The binder covered a surface of helices and loops on a HalX domain-containing protein from Streptomyces. An acidic stretch ran into an aromatic patch and an arginine, with a glycine-rich segment alongside.

Target sequence: MKPGRTLDTGCAPAPSPTDNDHERTDMSEEFFVRYTEVQYGSGRARAVSPRGDLGHWSAFVDTCEEGYDDALPDYFYELRIRDAIERALTDERLRQTEGYAAFRARVEAVDERFRRVASERLPVADPSGLGWWHLVVPGRGGEEFARSLREEFGVTVDVVP

Starting minibinder, 63 residues: ATPERRIAKLLRFLKEAIEDYVDAVERLARGGGEDPAIIRRQIANAQSSIDYLTGALKDARSQ

All structures and binding outcomes here came from computation, and none was measured.

The binder laid two helices across this surface. Its Arg6 and Lys9 faced the acidic stretch from target Asp69 to Glu78, while its Phe13, Tyr52 and Leu53 gathered around target Tyr77. Its Asp20, Asp23, Arg27 and Gln42 met the segment from target Tyr40 to Ala45. Each variant was made from, and compared with, the best design so far, called the parent. All mutations were in the binder.

## Variant 1

Leucine in place of Arg6, lysine in place of Phe13 and tyrosine in place of Asp23 seemed to hurt predicted binding badly. No reliable complex emerged. In the parent, Arg6 had formed a salt bridge with target Asp74, Phe13 had rested on target Tyr77 and Glu78, and Asp23 had hydrogen-bonded to target Tyr40. Losing the charge pair or the aromatic ring could each have been costly.

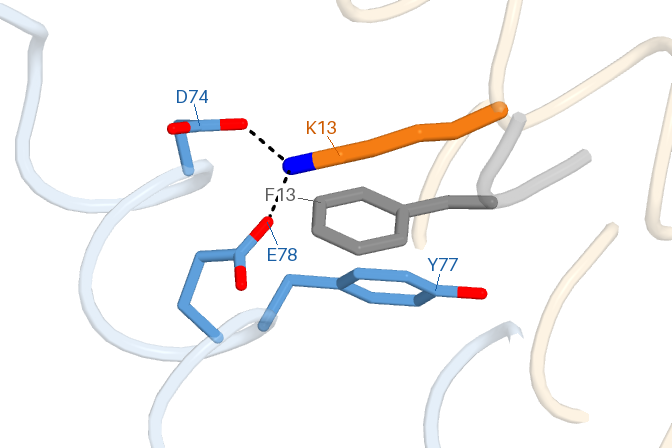
Lysine in place of Phe13 near target Asp74, Tyr77 and Glu78, with the old side chain gray, the new one orange and target residues blue. These views use one predicted model apiece and draw its polar contacts as dashes; the text goes by what most predictions agree on, which may be fewer bonds.

## Variant 2

Introducing serine in place of Asp23, aspartate in place of Ser49 and glutamate in place of Asp59 raised predicted affinity. Asp49 turned a hydrogen bond with target Arg80 into a salt bridge and stayed against target Tyr77. The binder shifted, Ser23 left target Tyr40 for target Ala45, and binder Arg27 gained a hydrogen bond to that tyrosine's backbone. Glu59 made no lasting contact. No mutation could be credited alone, and all three passed into the new parent.

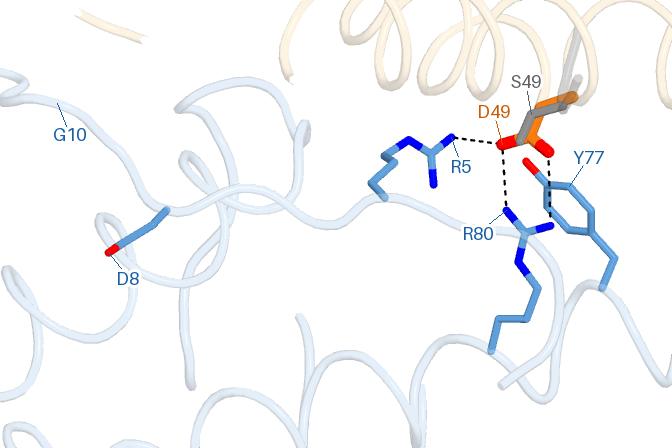
Aspartate in place of Ser49, with target Tyr77 and Arg80.

## Variant 3

With aspartate in place of Ala17, valine in place of Ile39 and leucine in place of Asp49, modelled binding was far worse. The binder found no convincing placement. Leucine could not pair with target Arg80, and Asp17 put a charge where alanine had just grazed target Tyr77. Ile39 had lain off the interface.

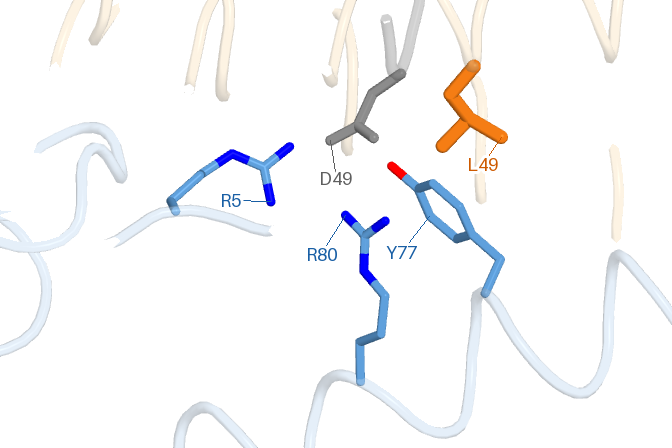
Leucine in place of Asp49, overlaid on the parent's pose near target Tyr77 and Arg80.

## Variant 4

Glutamate in place of Ala1, methionine in place of Phe13 and phenylalanine in place of Glu34 appeared very damaging to predicted binding. The complex could not be modelled with confidence. Ala1 had bonded through its backbone to target Asp69, so glutamate there may have met repulsion. Methionine lacked the flat ring that had covered target Tyr77, while Glu34 had held no steady contact.

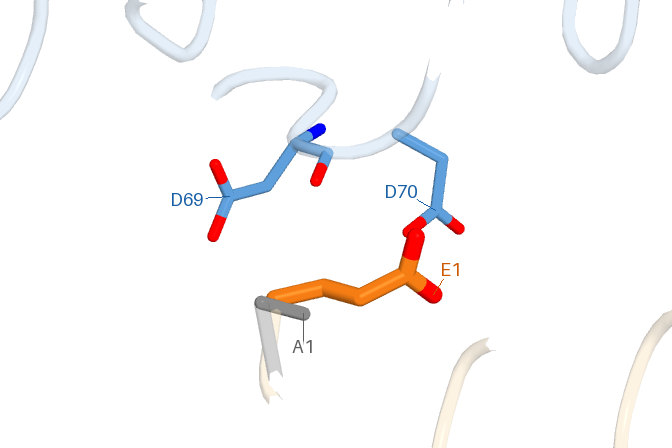
Glutamate in place of Ala1, overlaid on the parent's pose beside target Asp69 and Asp70.

## Variant 5

Introducing lysine in place of Arg6, arginine in place of Lys9 and glutamate in place of Asp20 sharply lowered predicted affinity. Every charge was conserved, yet no dependable pose remained. Lys9 had bridged target Asp70, Asp74 and Glu78 and hydrogen-bonded to target Tyr68, with Arg6 also pairing with Asp74. Asp20 had reached the backbone of target Ala45. Side-chain length and shape probably mattered alongside charge.

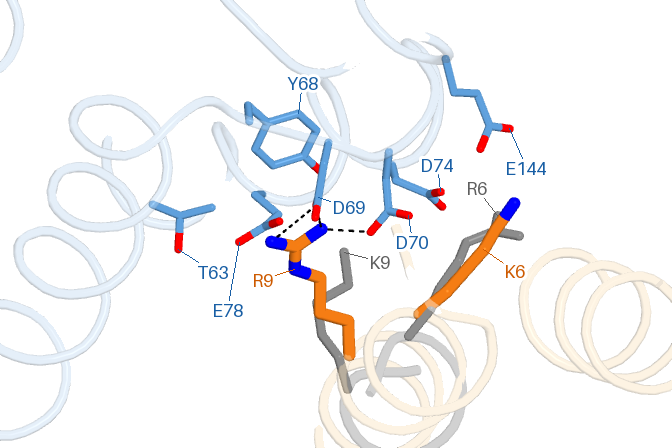
Arginine in place of Lys9 and lysine in place of Arg6, near target Tyr68, Asp70, Asp74 and Glu78.

## Variant 6

With aspartate in place of Glu19, alanine in place of Ile38 and aspartate in place of Asn45, computed binding was essentially unaffected. Residue 19 only brushed target Ala45 before and after, and the other two stayed clear of the target. The parent was retained.

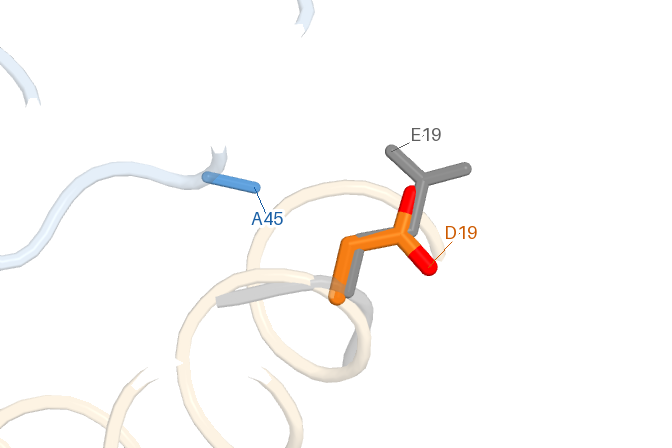
Aspartate in place of Glu19, beside target Ala45.

## Variant 7

Leucine in place of Ala17, on its own, seemed to hurt predicted binding severely. It pressed against target Tyr77 more fully than alanine had, but the binder moved. Ser23 lost target Ala45, and Arg27 and Tyr52 lost their bonds to the backbone of target Tyr40 and Asp74, respectively. The extra bulk probably acted as a wedge, adding contact locally at the expense of the wider fit.

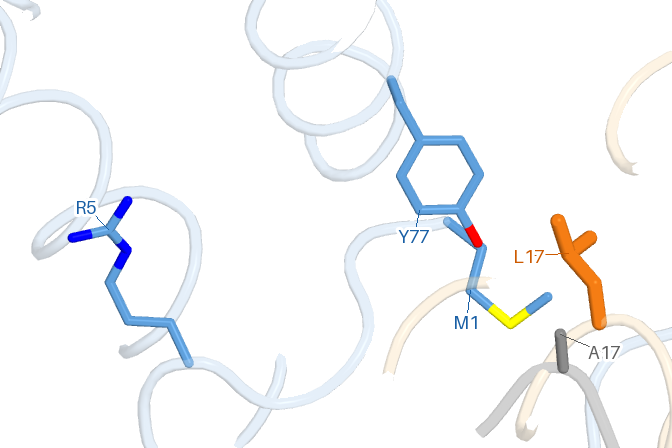
Leucine in place of Ala17, with target Met1, Arg5 and Tyr77.

## Variant 8

Introducing histidine in place of both Glu16 and Glu19, with serine in place of Leu53, greatly lowered modelled affinity. The binder adopted a different pose, in which His16 hydrogen-bonded to target Arg46 and His19 had no steady partner. Ser53 lost leucine's contact with target Tyr77, plausibly weakening the hydrophobic cover over that ring.

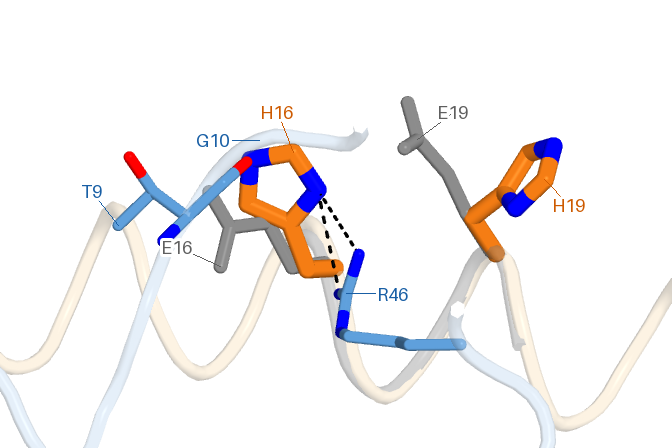
Histidine in place of Glu16 and Glu19, with the parent overlaid on the new pose near target Thr9, Gly10 and Arg46.

## Variant 9

With aspartate in place of Glu19, asparagine in place of Asp20 and leucine in place of Gln42, predicted binding was better. Leu42 gave up a hydrogen bond to the backbone of target Gly41 but still lay against target Ser42 and Gly43, whose small size may suit a nonpolar neighbor. Asn20 kept aspartate's contacts with target Arg44 and Ala45, and Asp19 stayed peripheral. The pose shifted, and binder Glu16 gained a salt bridge to target Arg44. This variant became the parent.

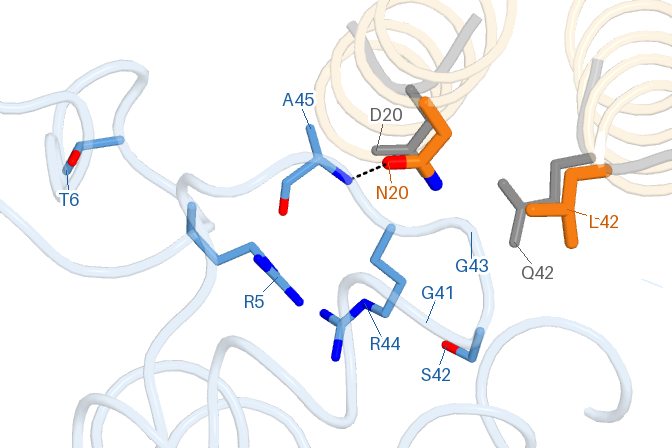
Leucine in place of Gln42 and asparagine in place of Asp20, along target Gly41 to Ala45.

## Variant 10

Aspartate in place of Asn20, serine in place of Asp49 and serine in place of Glu59 seemed to do little to predicted binding. Residue 20 kept its contacts and residue 59 still had none. Ser49 stayed on target Tyr77 without the bridge to target Arg80, and binder Lys9 and Glu16 lost bridges to target Asp74 and Arg44, respectively. Neither Asn20 nor Asp49 looked essential, which indirectly pointed to Leu42 for the previous gain. The parent stood.

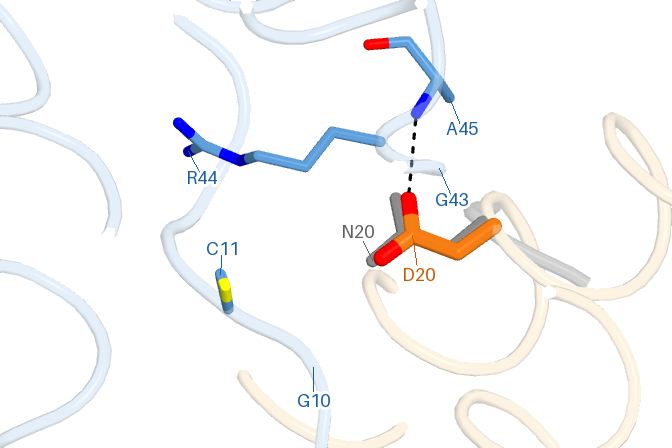
Aspartate in place of Asn20, near target Gly43, Arg44 and Ala45.

## Variant 11

Introducing valine in place of Leu10 kept predicted affinity about level. Leucine's faint contact with target Asp74 vanished, as did binder Lys9's bridge to that residue and a backbone bond from binder Ala1 to target Asp69. These contacts appeared dispensable, though the mutation was not carried forward.

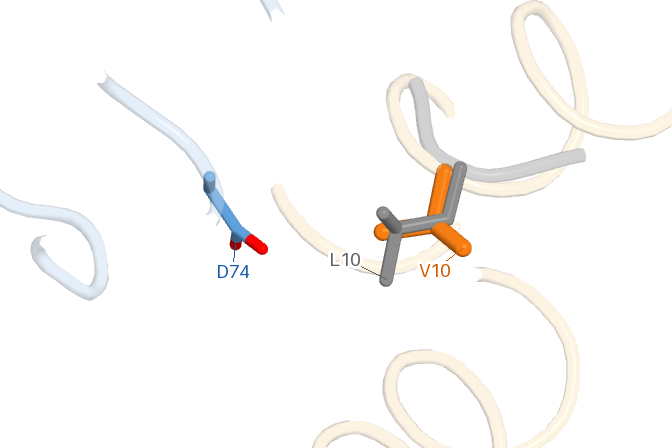
Valine in place of Leu10, near target Asp74.

## Variant 12

With alanine in place of both Leu10 and Leu42, and methionine in place of Leu53, computed binding was much worse. Ala42 scarcely reached target Gly43, and Ala10 made no stable contact, although Met53 stayed on target Tyr77. The binder shifted, and both its Arg6 and Lys9 lost their bridges to target Asp74, with Arg6 pairing with target Asp70 instead. Trimming the leucines may have removed support for the pose.

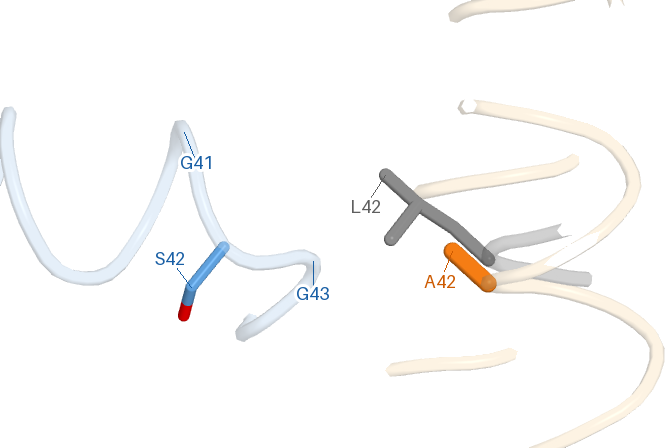
Alanine in place of Leu42, beside target Gly41, Ser42 and Gly43.

## Variant 13

Arginine in place of Lys9, histidine in place of Glu16 and leucine in place of Ala17 appeared to harm predicted binding greatly. Arg9 kept target Asp70 and Glu78 but lost target Tyr68 and Asp74. His16 traded target Arg44 for target Ala14. Leu17 again pressed on target Tyr77 in a displaced pose, and its earlier effect alone could have accounted for the drop.

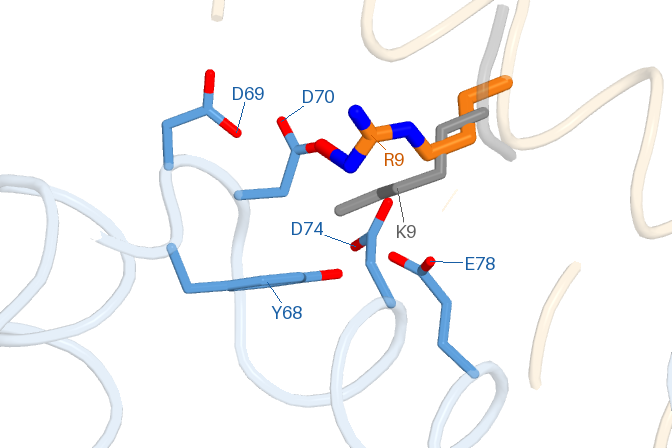
Arginine in place of Lys9, among target Tyr68, Asp70, Asp74 and Glu78.

## Variant 14

Introducing tyrosine in place of Arg6, proline in place of Glu16 and serine in place of Asp49 cut predicted affinity steeply. No trustworthy pose was found. The mutations removed the charges that had paired with target Asp74, Arg44 and Arg80, respectively. Since Ser49 had been tolerated before, the likelier causes were the loss of Arg6 or a proline disrupting the first helix.

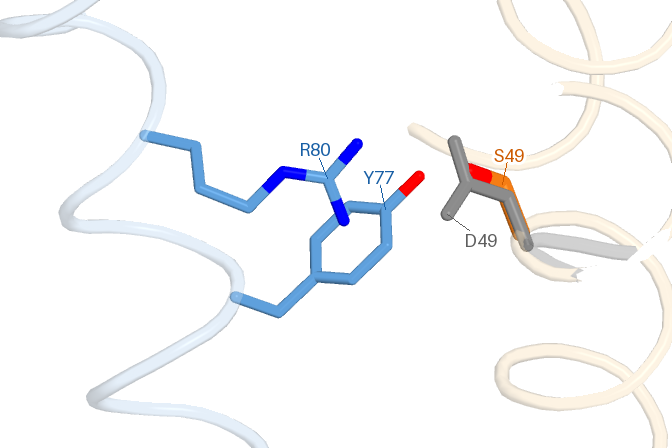
Serine in place of Asp49, overlaid on the parent's pose near target Tyr77 and Arg80.

## Variant 15

With tyrosine in place of both Ala1 and Glu16, and methionine in place of Tyr52, modelled binding was worse. Tyr1 lay against target Asp69 and Asp70, and Tyr16 exchanged the bridge to target Arg44 for contact with target His56. Met52 still touched target Tyr77 but lost target Pro73 and the hydrogen bonds to target Asp74. The new contacts apparently did not make up for those given up.

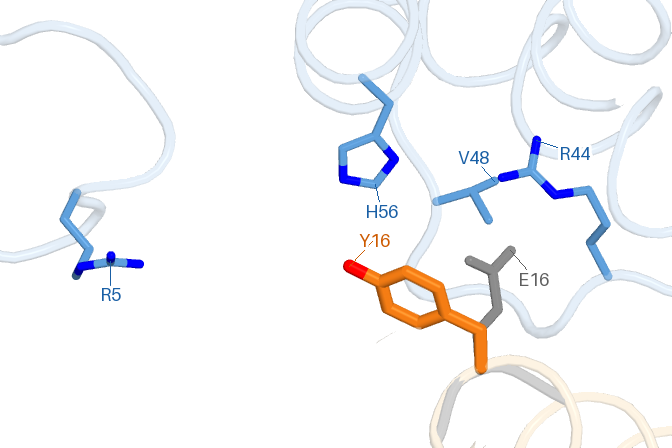
Tyrosine in place of Glu16, with target Arg44 and His56.

## Variant 16

Arginine in place of Lys9, leucine in place of Phe13 and arginine in place of Ser23 seemed to hurt predicted binding heavily. The binder's position became uncertain, as it had whenever Phe13 was replaced, suggesting that target Tyr77 favored an aromatic partner there. However, Arg9 may also have fitted the acidic cluster poorly, and Arg23 may have crowded target Ala45.

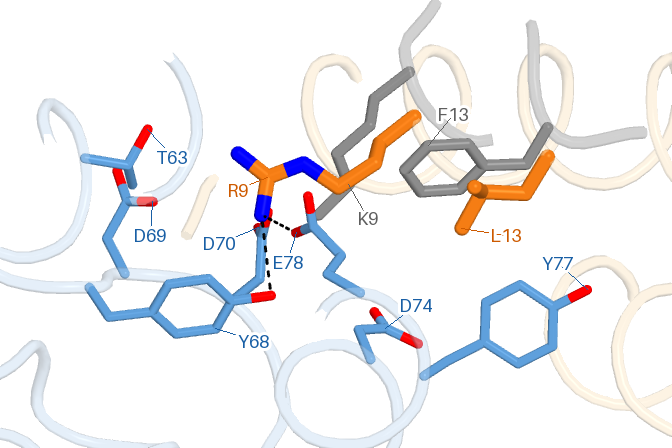
Arginine in place of Lys9 and leucine in place of Phe13, near target Asp70, Asp74, Tyr77 and Glu78.

## Variant 17

Introducing arginine in place of Asn20, glutamate in place of Ser23 and glutamate in place of Arg30 lowered predicted affinity. Arg20 swapped the bond to target Ala45's backbone for one to target Tyr77, but came close to the like charge of target Arg80. Glu23 gained a bond to the backbone of target Arg46, while Glu30 lost arginine's bond to target Tyr40. Repulsion and the lost bonds may have outweighed the additions.

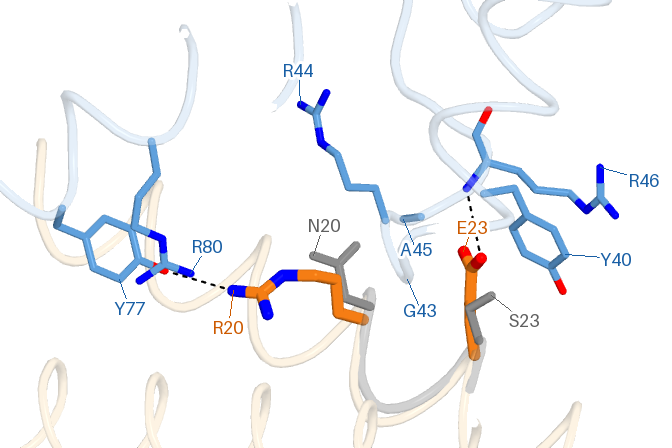
Arginine in place of Asn20 and glutamate in place of Ser23, near target Arg44, Ala45, Arg46, Tyr77 and Arg80.

## Variant 18

With leucine in place of Ala56 as the only mutation, predicted binding was better. Alanine had made no steady contact, whereas leucine reached target Pro73 and Asp74, and binder Ala1 gained a backbone bond to target Asp70. Binder Tyr52 lost its bonds to target Asp74, and Glu16 its bridge to target Arg44. Burying the nonpolar proline ring was probably worth more than those polar contacts. This variant became the parent.

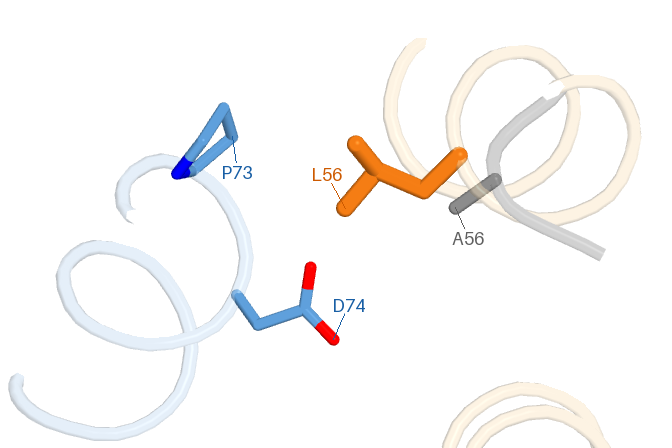
Leucine in place of Ala56, with target Pro73 and Asp74.

## Variant 19

Valine in place of Ala17, histidine in place of Leu53 and tyrosine in place of Leu56 appeared to set predicted binding far back. Val17 and His53 both met target Tyr77, and Tyr56 kept target Pro73 but not Asp74. The binder shifted, its Ala1 and Arg6 losing contacts with target Asp70 and its Lys9 the bridge to target Asp74. Crowding at residue 17 was again plausible, but the mutations could not be separated.

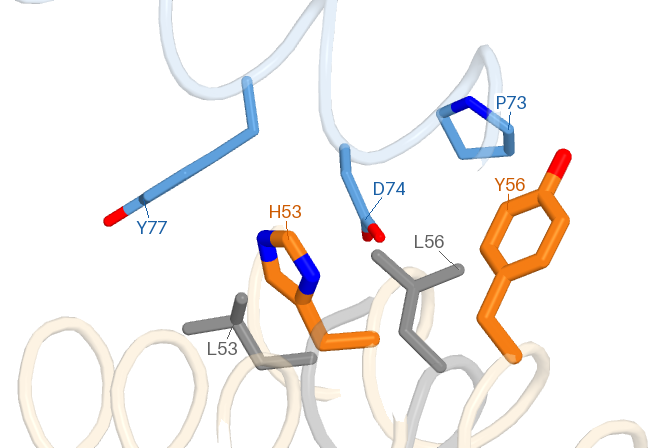
Tyrosine in place of Leu56 and histidine in place of Leu53, near target Pro73, Asp74 and Tyr77.

## The resulting design

Variant 18 was the best overall, with a confidently modelled interface and far better predicted binding than the start. It carried Asp19, Asn20, Ser23, Leu42, Asp49, Leu56 and Glu59.

Final sequence: ATPERRIAKLLRFLKEAIDNYVSAVERLARGGGEDPAIIRRLIANAQSDIDYLTGLLKEARSQ

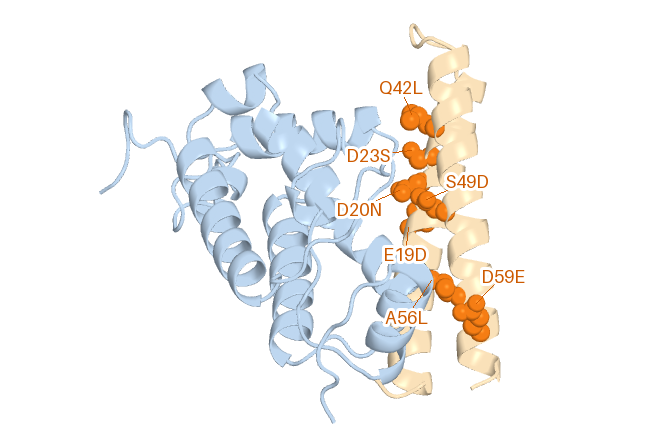
The final complex, with the target pale blue, the binder pale orange and side chains that differ from the start as orange spheres.

The predictions favored a close-fitting, largely hydrophobic cover over target Tyr77 and Pro73: aromatic rings at binder positions 13 and 52, leucine at 53 and 56, and a small alanine at 17. Against target Asp70, Asp74 and Glu78, they favored binder Arg6 and Lys9, and no variant that altered either held up, even with the charge conserved. Along target Tyr40 to Ala45, they favored binder Leu42, a short hydrogen-bonding asparagine or aspartate at 20, Ser23, and Arg27 and Arg30 on the tyrosine. Either aspartate or serine served at binder position 49, facing target Arg80.

The predictions argued against bulk at binder position 17 and, less directly, against replacing Phe13, shrinking Leu42 or bringing positive charge near target Arg80. Only the effects at positions 17 and 56, and the tolerance for valine at 10, came from single mutations, so the other preferences remained inferences from mutations made together.